The surface this binder covers runs from the target's N-terminal loop, across neighbouring strands, to a helix bearing exposed valine and tyrosine side chains. The target is the putative ribosomal protein L35Ae from Hexamitinae, and the design is a 71-residue minibinder. Nothing here is measured: structures and binding effects alike are computational predictions.

The target sequence is: MNNLFVKGSFVAFKQGMRVNHFGTSLIKINNVATSVEAKYYVGKKVAMVIPKSEKVVYGTITKIHGNNGMVQAKFTSNLSPSFIGNQVRVMLYPQSE

The starting binder is: ESRRERFERAARSIRAEVEREVAGSSSEKAKALLSFANSLIAHGLEQIEEFKDPEEFESFIKEEMALFESQ

Co-folded model of the target and the binder:
């Protein structure tokens, strides 16, 4: 097992953060509908491959968001609002750490 | 029997096993475990090339279910 991942999407920035408006991204993980299921994913690494670019932006899921299975993630660099709707990959196993 | 069919048979076996284990419980944790297992099986079946054989696939599902239960 090398690159096993679950698909998700970047749906929004977390609203209302005066200190950190763009530091937190909301991720919808496919086939995850409840916060109990989403809790498993806290701590997992995420990656977004930018379309038409070879660049990959990495992040980490930090906590659950609401009751609909969404999660919060912090990426190593703040994402552009134009990336909303992009697919993300939630890594189930660290590759080489 | 094709490689895909072998994986699908393993998936049915795991799903049935999980369903039997949760049948004696109506707790939200048990329902969530079943939903989690089904989701993970579906994702694994989309990526069978990442597994050497159905036994590795089964071990992956069972290991991740154990982690889910330990949270």
């Amino acid at each position: 097992m090398n690159n096993l991942f679950v698909k998700g999407s970047f749906v929004a920035f977390k609203q209302g953060m005066r200190v950190n408006h763009f530091g937190t991204s909301l991720i919808k993980i496919n086939n995850v509908a409840t916060s109990v299921e989403a809790k498993y994913y806290v701590g997992k690494k995420v990656a977004m491959v930018i379309p038409k670019s070879e660049k990959v932006v990495y992040g980490t899921i930090t906590k659950i968001h609401g009751n609909n299975g969404m999660v919060q993630a912090k990426f190593t660099s703040n994402l552009s609002p134009s990336f909303i709707g992009n697919q993300v990959r939630v890594m189930l196993y660290p590759q080489s750490e | 029997e094709s490689r895909r069919e072998r994986f699908e048979r393993a998936a049915r076996s795991i799903r049935a096993e999980v369903e039997r284990e949760v049948a004696g419980s109506s707790s939200e944790k048990a329902k969530a475990l079943l939903s989690f297992a089904n989701s993970l099986i579906a994702h694994g079946l989309e990526q069978i090339e990442e597994f050497k054989d159905p036994e590795e696939f089964e071990s992956f599902i069972k290991e991740e279910m154990a982690l889910f239960e330990s949270q």

The binder's second helix lies across this surface, reaching from the target's Val36 and Glu37 past Asn31 and Val6 to Asn3. Its third helix and tail meet the target's Leu4, Leu92, Tyr93 and Tyr40. Each candidate is made from the current lead, initially the starting design, and compared with it.

The first candidate carries Q47N, and its predicted grip on the target loosens. The binder's Gln47, in the second helix, rests against the target's Leu4 and hydrogen-bonds to the backbone of Phe5. Asparagine offers the same amide one carbon shorter and may not reach, but the variant cannot be placed reliably, so its contacts are unknown. Gln47 stays.

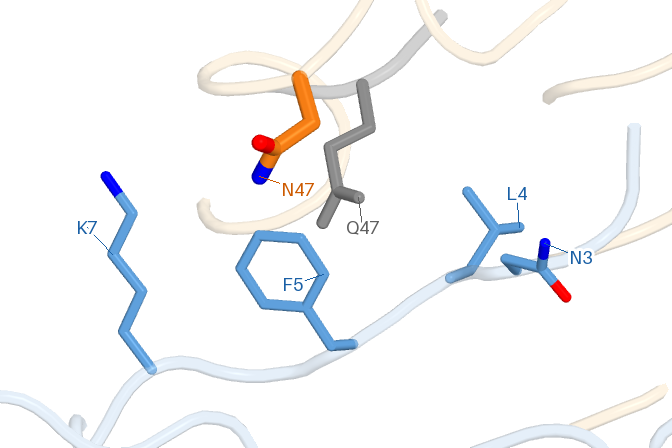
Q47N near the target's Asn3, Leu4, Phe5 and Lys7, with the old side chain in gray, the new one in orange and target residues in blue. Only one of the repeated predictions is pictured each time, with dashes for its possible hydrogen bonds; a bond that most other predictions lack is treated as absent in the text.

With S39G and E64Q together, the binder is predicted to bind more avidly than the current lead. In its second helix, Gly39 gives up the serine's hydrogen bond to the backbone of the target's Asn31; in its third, Gln64 keeps the glutamate's bond to the target's Tyr40 without the charge. Binder Glu46 gains a salt bridge to target Lys7, while binder Phe36 and Glu50 pick up target Tyr41 and Leu4, respectively. The helix may seat more snugly, though neither substitution can be credited alone. Both are carried forward.

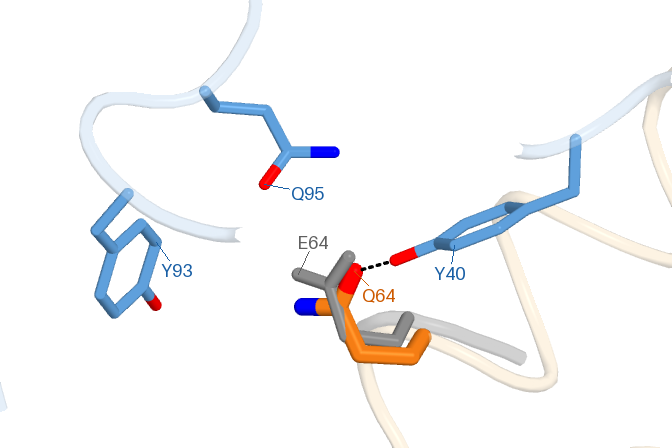
E64Q with the target's Tyr40, Tyr93 and Gln95.

Per the model, G44L greatly enhances recognition of the target. The binder's Gly44, in the second helix, has no lasting contact, and leucine only grazes the target's Leu4 and Leu92, while binder Phe68 loses touch with target Glu37. These contacts hardly explain so large an effect. Leucine favors a helix far more than glycine does, so I suspect it steadies the binder beside this hydrophobic patch. This becomes the current lead.

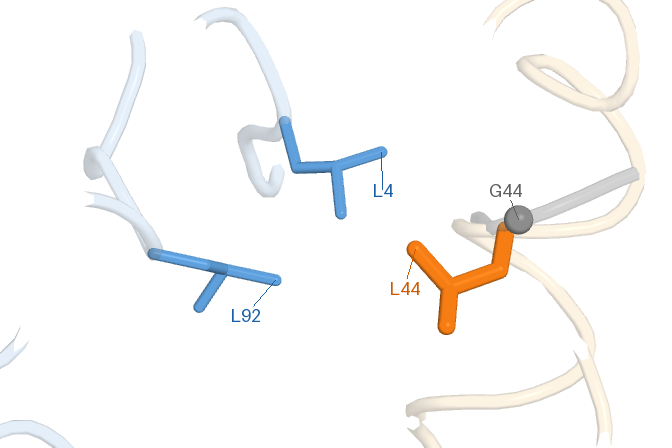
G44L with the target's Leu4 and Leu92.

After K29F, predicted affinity is on a par with the current lead. The binder's Lys29, in the second helix, brushes the target's Val36; phenylalanine settles against it, and binder Phe68 regains target Glu37. Extra hydrophobic contact at this edge apparently adds little, and Lys29 is kept.

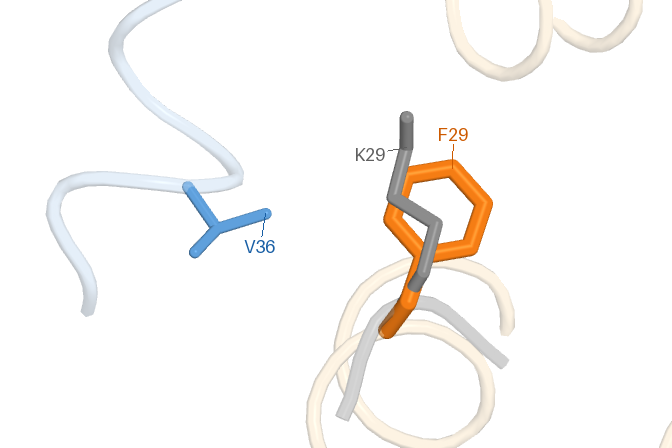
K29F beside the target's Val36.

Next come L67T and F68K in the third helix, and the modelled grip loosens. Binder residue 67 trades a glancing contact with the target's Gln95 for one with Tyr40. Lys68 still lies against the target's Val36 and Tyr40 and bonds to the Val36 backbone, while binder Gln71 shifts its bond from that backbone to target Lys39's. A flexible, charged chain may cover this patch less well than a ring, though threonine could also weaken the helix. Neither is kept.

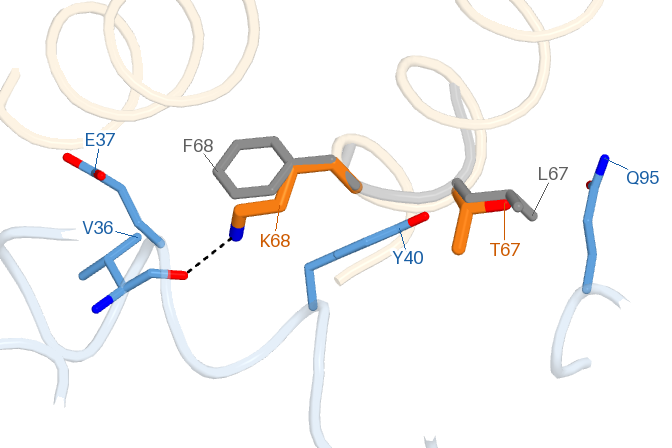
F68K and L67T with the target's Val36, Glu37, Tyr40 and Gln95.

The variant with Q47Y and Q71Y is expected to bind much less avidly than the current lead. The binder's Tyr47 touches the target's Phe5 but loses the bond to its backbone and the contact with Leu4. At the binder's tail, Tyr71 leans on target Tyr40, giving up Lys39 and the backbone bonds to Val36 and Tyr40. Binder Phe36 and His43 also lose target Tyr41 and Lys7, respectively. The rings seem poor replacements for hydrogen-bonding amides, but their shares of the loss cannot be separated. Both glutamines stay.

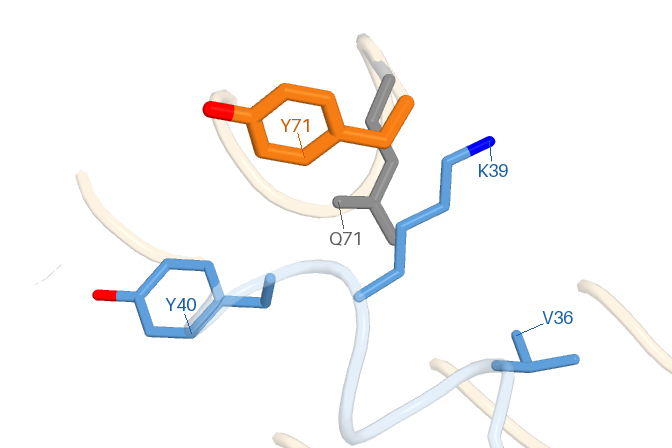
Q71Y with the target's Val36, Lys39 and Tyr40.

H43N probably enhances recognition, according to the model. The binder's His43, midway along the second helix, touches the target's Val6, Lys7 and Asn30 and bonds to the Asn30 backbone. Asparagine keeps Val6 and that bond, and now both touches and hydrogen-bonds to target Asn31. The compact amide seems to suit this polar loop, enough to outweigh binder Phe36 losing target Tyr41 and binder Gln71 losing its bond to target Val36. Asn43 joins the current lead.

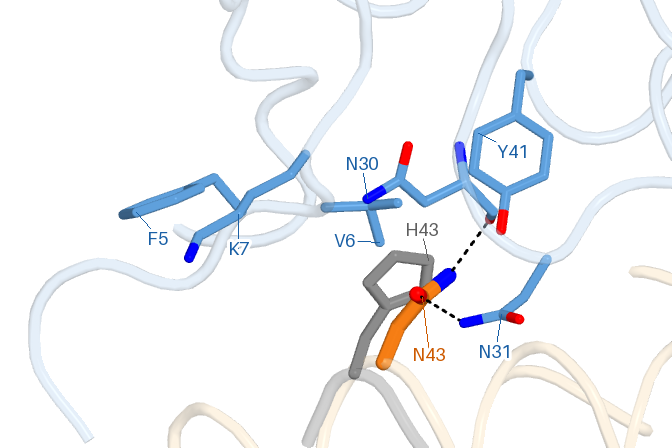
H43N among the target's Val6, Lys7, Asn30 and Asn31.

After E50R, computed affinity is about unchanged. The binder's Glu50, late in the second helix, bonds to the target's Asn3 backbone, pairs main chain to main chain with Met1, and touches Leu4. Arginine loses the Met1 bond but keeps the others and adds one to the target's Asn2 backbone, while binder Gln47 slips off Leu4. Hydrogen bonding seems to matter more here than the sign of the charge. Glu50 is retained.

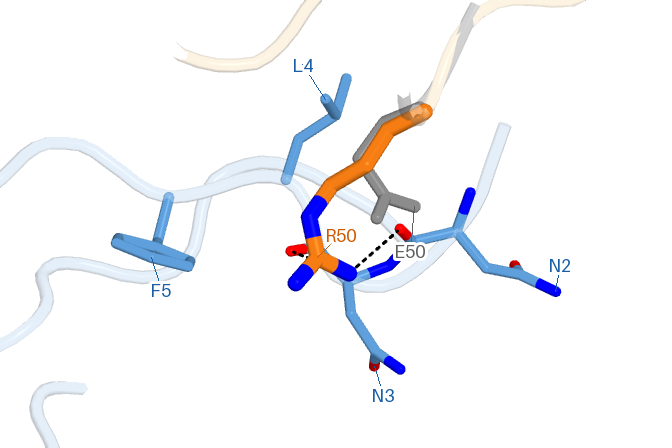
E50R with the target's Asn2, Asn3, Leu4 and Phe5.

With E69L, the predicted grip neither tightens nor loosens. Neither side chain at this third-helix position holds any contact with the target, which fits the result, although binder Gln71 recovers its bond to the target's Val36 backbone. The current lead stands.

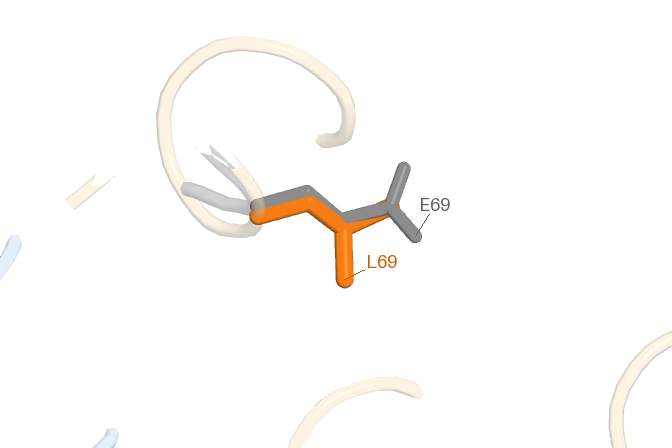
E69L, with no target residue close enough to be drawn.

The candidate combining A32K and F60A is predicted to bind less avidly than the current lead. The binder's Lys32, in the second helix, reaches the target's Val36, which alanine only skims. In the third helix, Phe60 nestles among the target's Met1, Leu4, Leu92 and Tyr93, whereas alanine loses Leu92 and scarcely reaches the rest. Binder Glu63 gains a bond to target Tyr93, but binder Gln47, Glu50 and Gln64 each shed contact. An emptied hydrophobic site is a plausible cause, though this pair cannot establish it. Both are dropped.

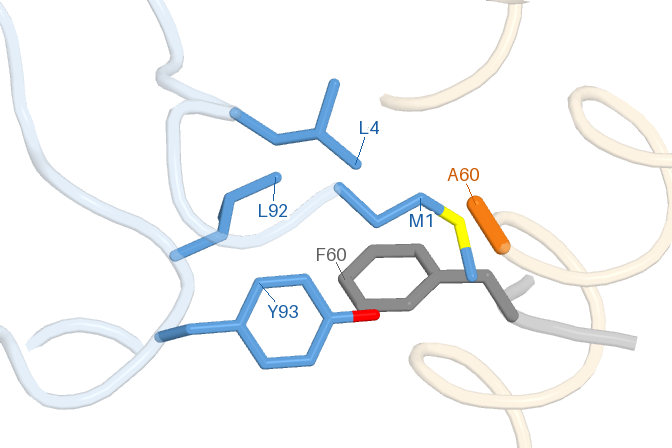
F60A with the target's Met1, Leu4, Leu92 and Tyr93.

Per the model, F36T with N43H severely impairs recognition. The binder's Phe36, in the second helix, lies against the target's Tyr40, while threonine merely grazes Glu37. His43 touches the target's Val6 and Lys7 but lacks the bonds to Asn30 and Asn31. New contacts from binder Leu40 and Leu44, to target Leu92 and Leu4 respectively, do not compensate. Histidine alone has already fared worse than asparagine, and losing the aromatic contact probably adds to the cost. Neither is carried forward.

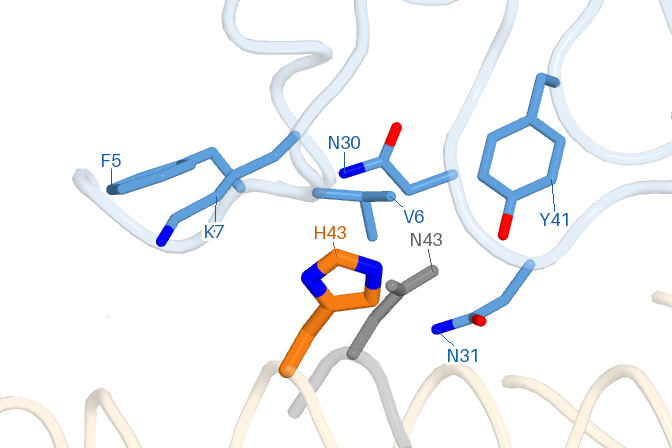
N43H among the target's Val6, Lys7, Asn30 and Asn31.

After F60P, the binder is predicted to lose affinity relative to the current lead. Proline still touches the target's Met1, Leu4 and Tyr93 but not Leu92. As with alanine, binder Glu63 engages target Tyr93 while binder Gln47 and Glu50 lose contacts at the target's N-terminus. The large ring seems to hold this corner together, and proline may also distort the helix. Phe60 stays.

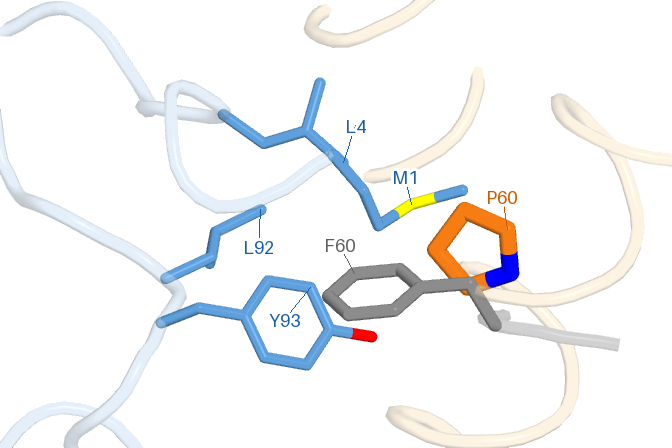
F60P with the target's Met1, Leu4, Leu92 and Tyr93.

The modelled grip of the A42T variant is much the same. Threonine, in the binder's second helix, firms up alanine's faint contact with the target's Asn31, but binder Gln47 loses target Leu4 and binder Glu50 loses its bond to target Met1. These changes may cancel, and Ala42 remains.

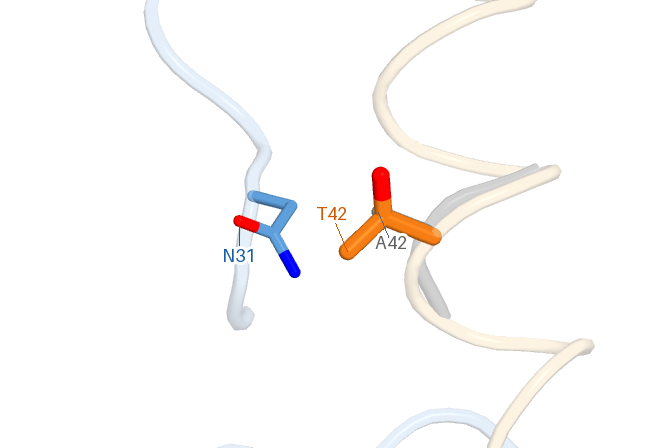
A42T beside the target's Asn31.

The N43Y variant is expected to bind far less avidly than the current lead. Tyrosine touches the target's Val6, Lys7 and Asn30 and hydrogen-bonds to Asn30, but it abandons Asn31 and the Asn30 backbone bond. The salt bridge from binder Glu46 to target Lys7 also goes, and scattered gains elsewhere do not make up for it. The ring is probably too bulky for this site, so Asn43 is kept.

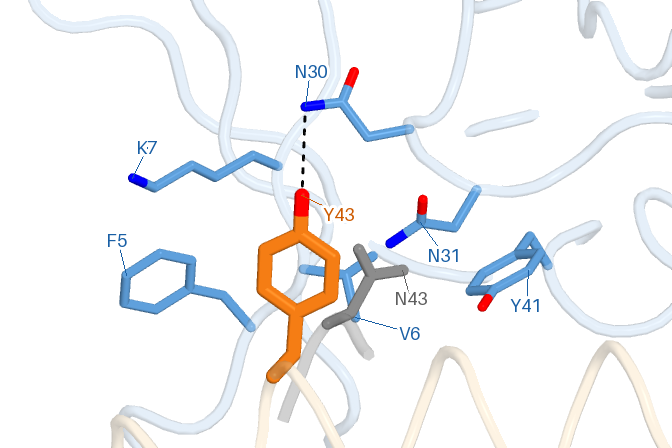
N43Y among the target's Val6, Lys7, Asn30 and Asn31.

In the model, E50L probably impairs recognition. Leucine keeps contact with the target's Leu4 but loses the bonds to Met1 and Asn3, though binder Gln71 regains its bond to target Val36. Since arginine is tolerated, the likely requirement is a polar tip that reaches the target's exposed backbone. Glu50 stays.

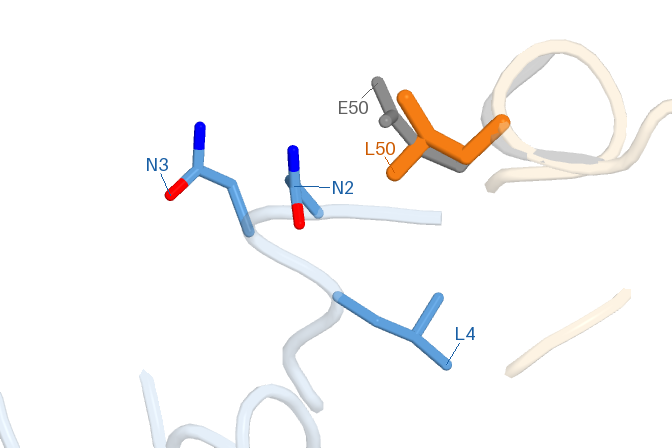
E50L with the target's Asn2, Asn3 and Leu4.

After F68Q, predicted affinity falls below that of the current lead. Glutamine keeps the target's Tyr40 but lets go of Val36, and new bonds from binder Gln47 and Glu50 to the target's N-terminal backbone do not offset this. Together with the lysine variant, this suggests that a broad nonpolar face suits the site. Phe68 is retained.

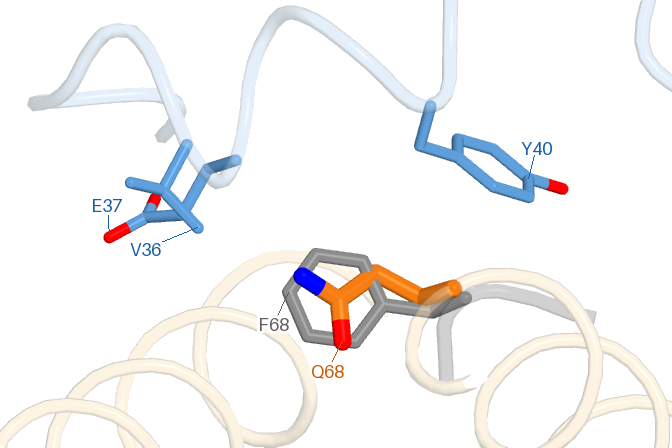
F68Q with the target's Val36, Glu37 and Tyr40.

With S35G and N43Q, the computed grip neither tightens nor loosens. Gly35, in the binder's second helix, forfeits serine's hydrogen bond to the target's Glu37. Gln43 keeps the target's Val6 and the Asn31 bond, exchanging the Asn30 backbone for that of Lys7. Binder Phe36 gains target Tyr41 and binder Glu63 bonds to target Gln95, while binder Phe60 loses target Tyr93. A longer amide looks acceptable, although the two substitutions could mask each other. Neither is adopted.

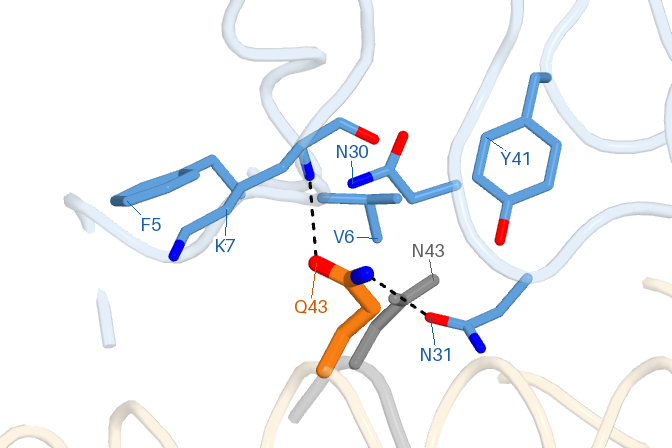
N43Q among the target's Val6, Lys7, Asn30 and Asn31.

The best design overall carries S39G, H43N, G44L and E64Q. It is predicted to bind far better than the starting design, with a confidently modelled interface.

Its sequence is: ESRRERFERAARSIRAEVEREVAGSSSEKAKALLSFANGLIANLLEQIEEFKDPEEFESFIKEQMALFESQ

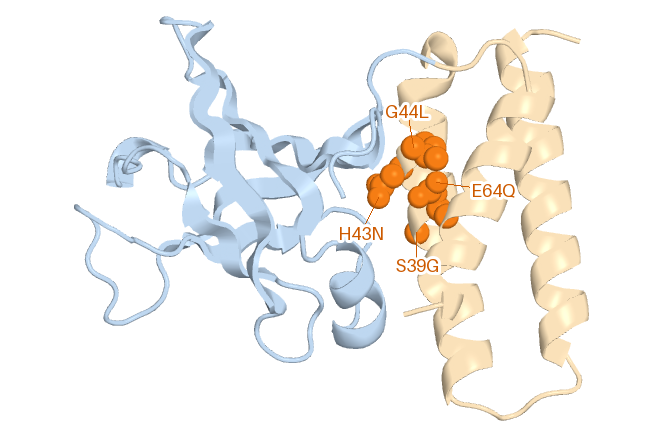
The whole final complex, with the target in pale blue, the binder in pale orange and side chains that differ from the start as orange spheres.

The predictions favor large nonpolar side chains at both ends of this interface: binder Phe60, alongside Phe51, at the target's Met1 and Leu4 patch, and binder Phe68, and probably Phe36, against the target's Tyr40. Between them, they favor leucine over glycine at binder position 44 and an amide at 43 that bonds to the target's Asn31. The target's exposed N-terminal backbone appears to want long polar partners, glutamine at 47 and glutamate or arginine at 50. Binder Gly39 and Gln64 are favored as a pair, accompanied by the salt bridge from binder Glu46 to target Lys7. On the binder, the things to avoid are rings at 43, shortening 47, leucine at 50, shrinking 60, making 68 polar, and putting tyrosines at 47 and 71 together. The substitutions tried at 29, 42 and 69 bring no predicted benefit.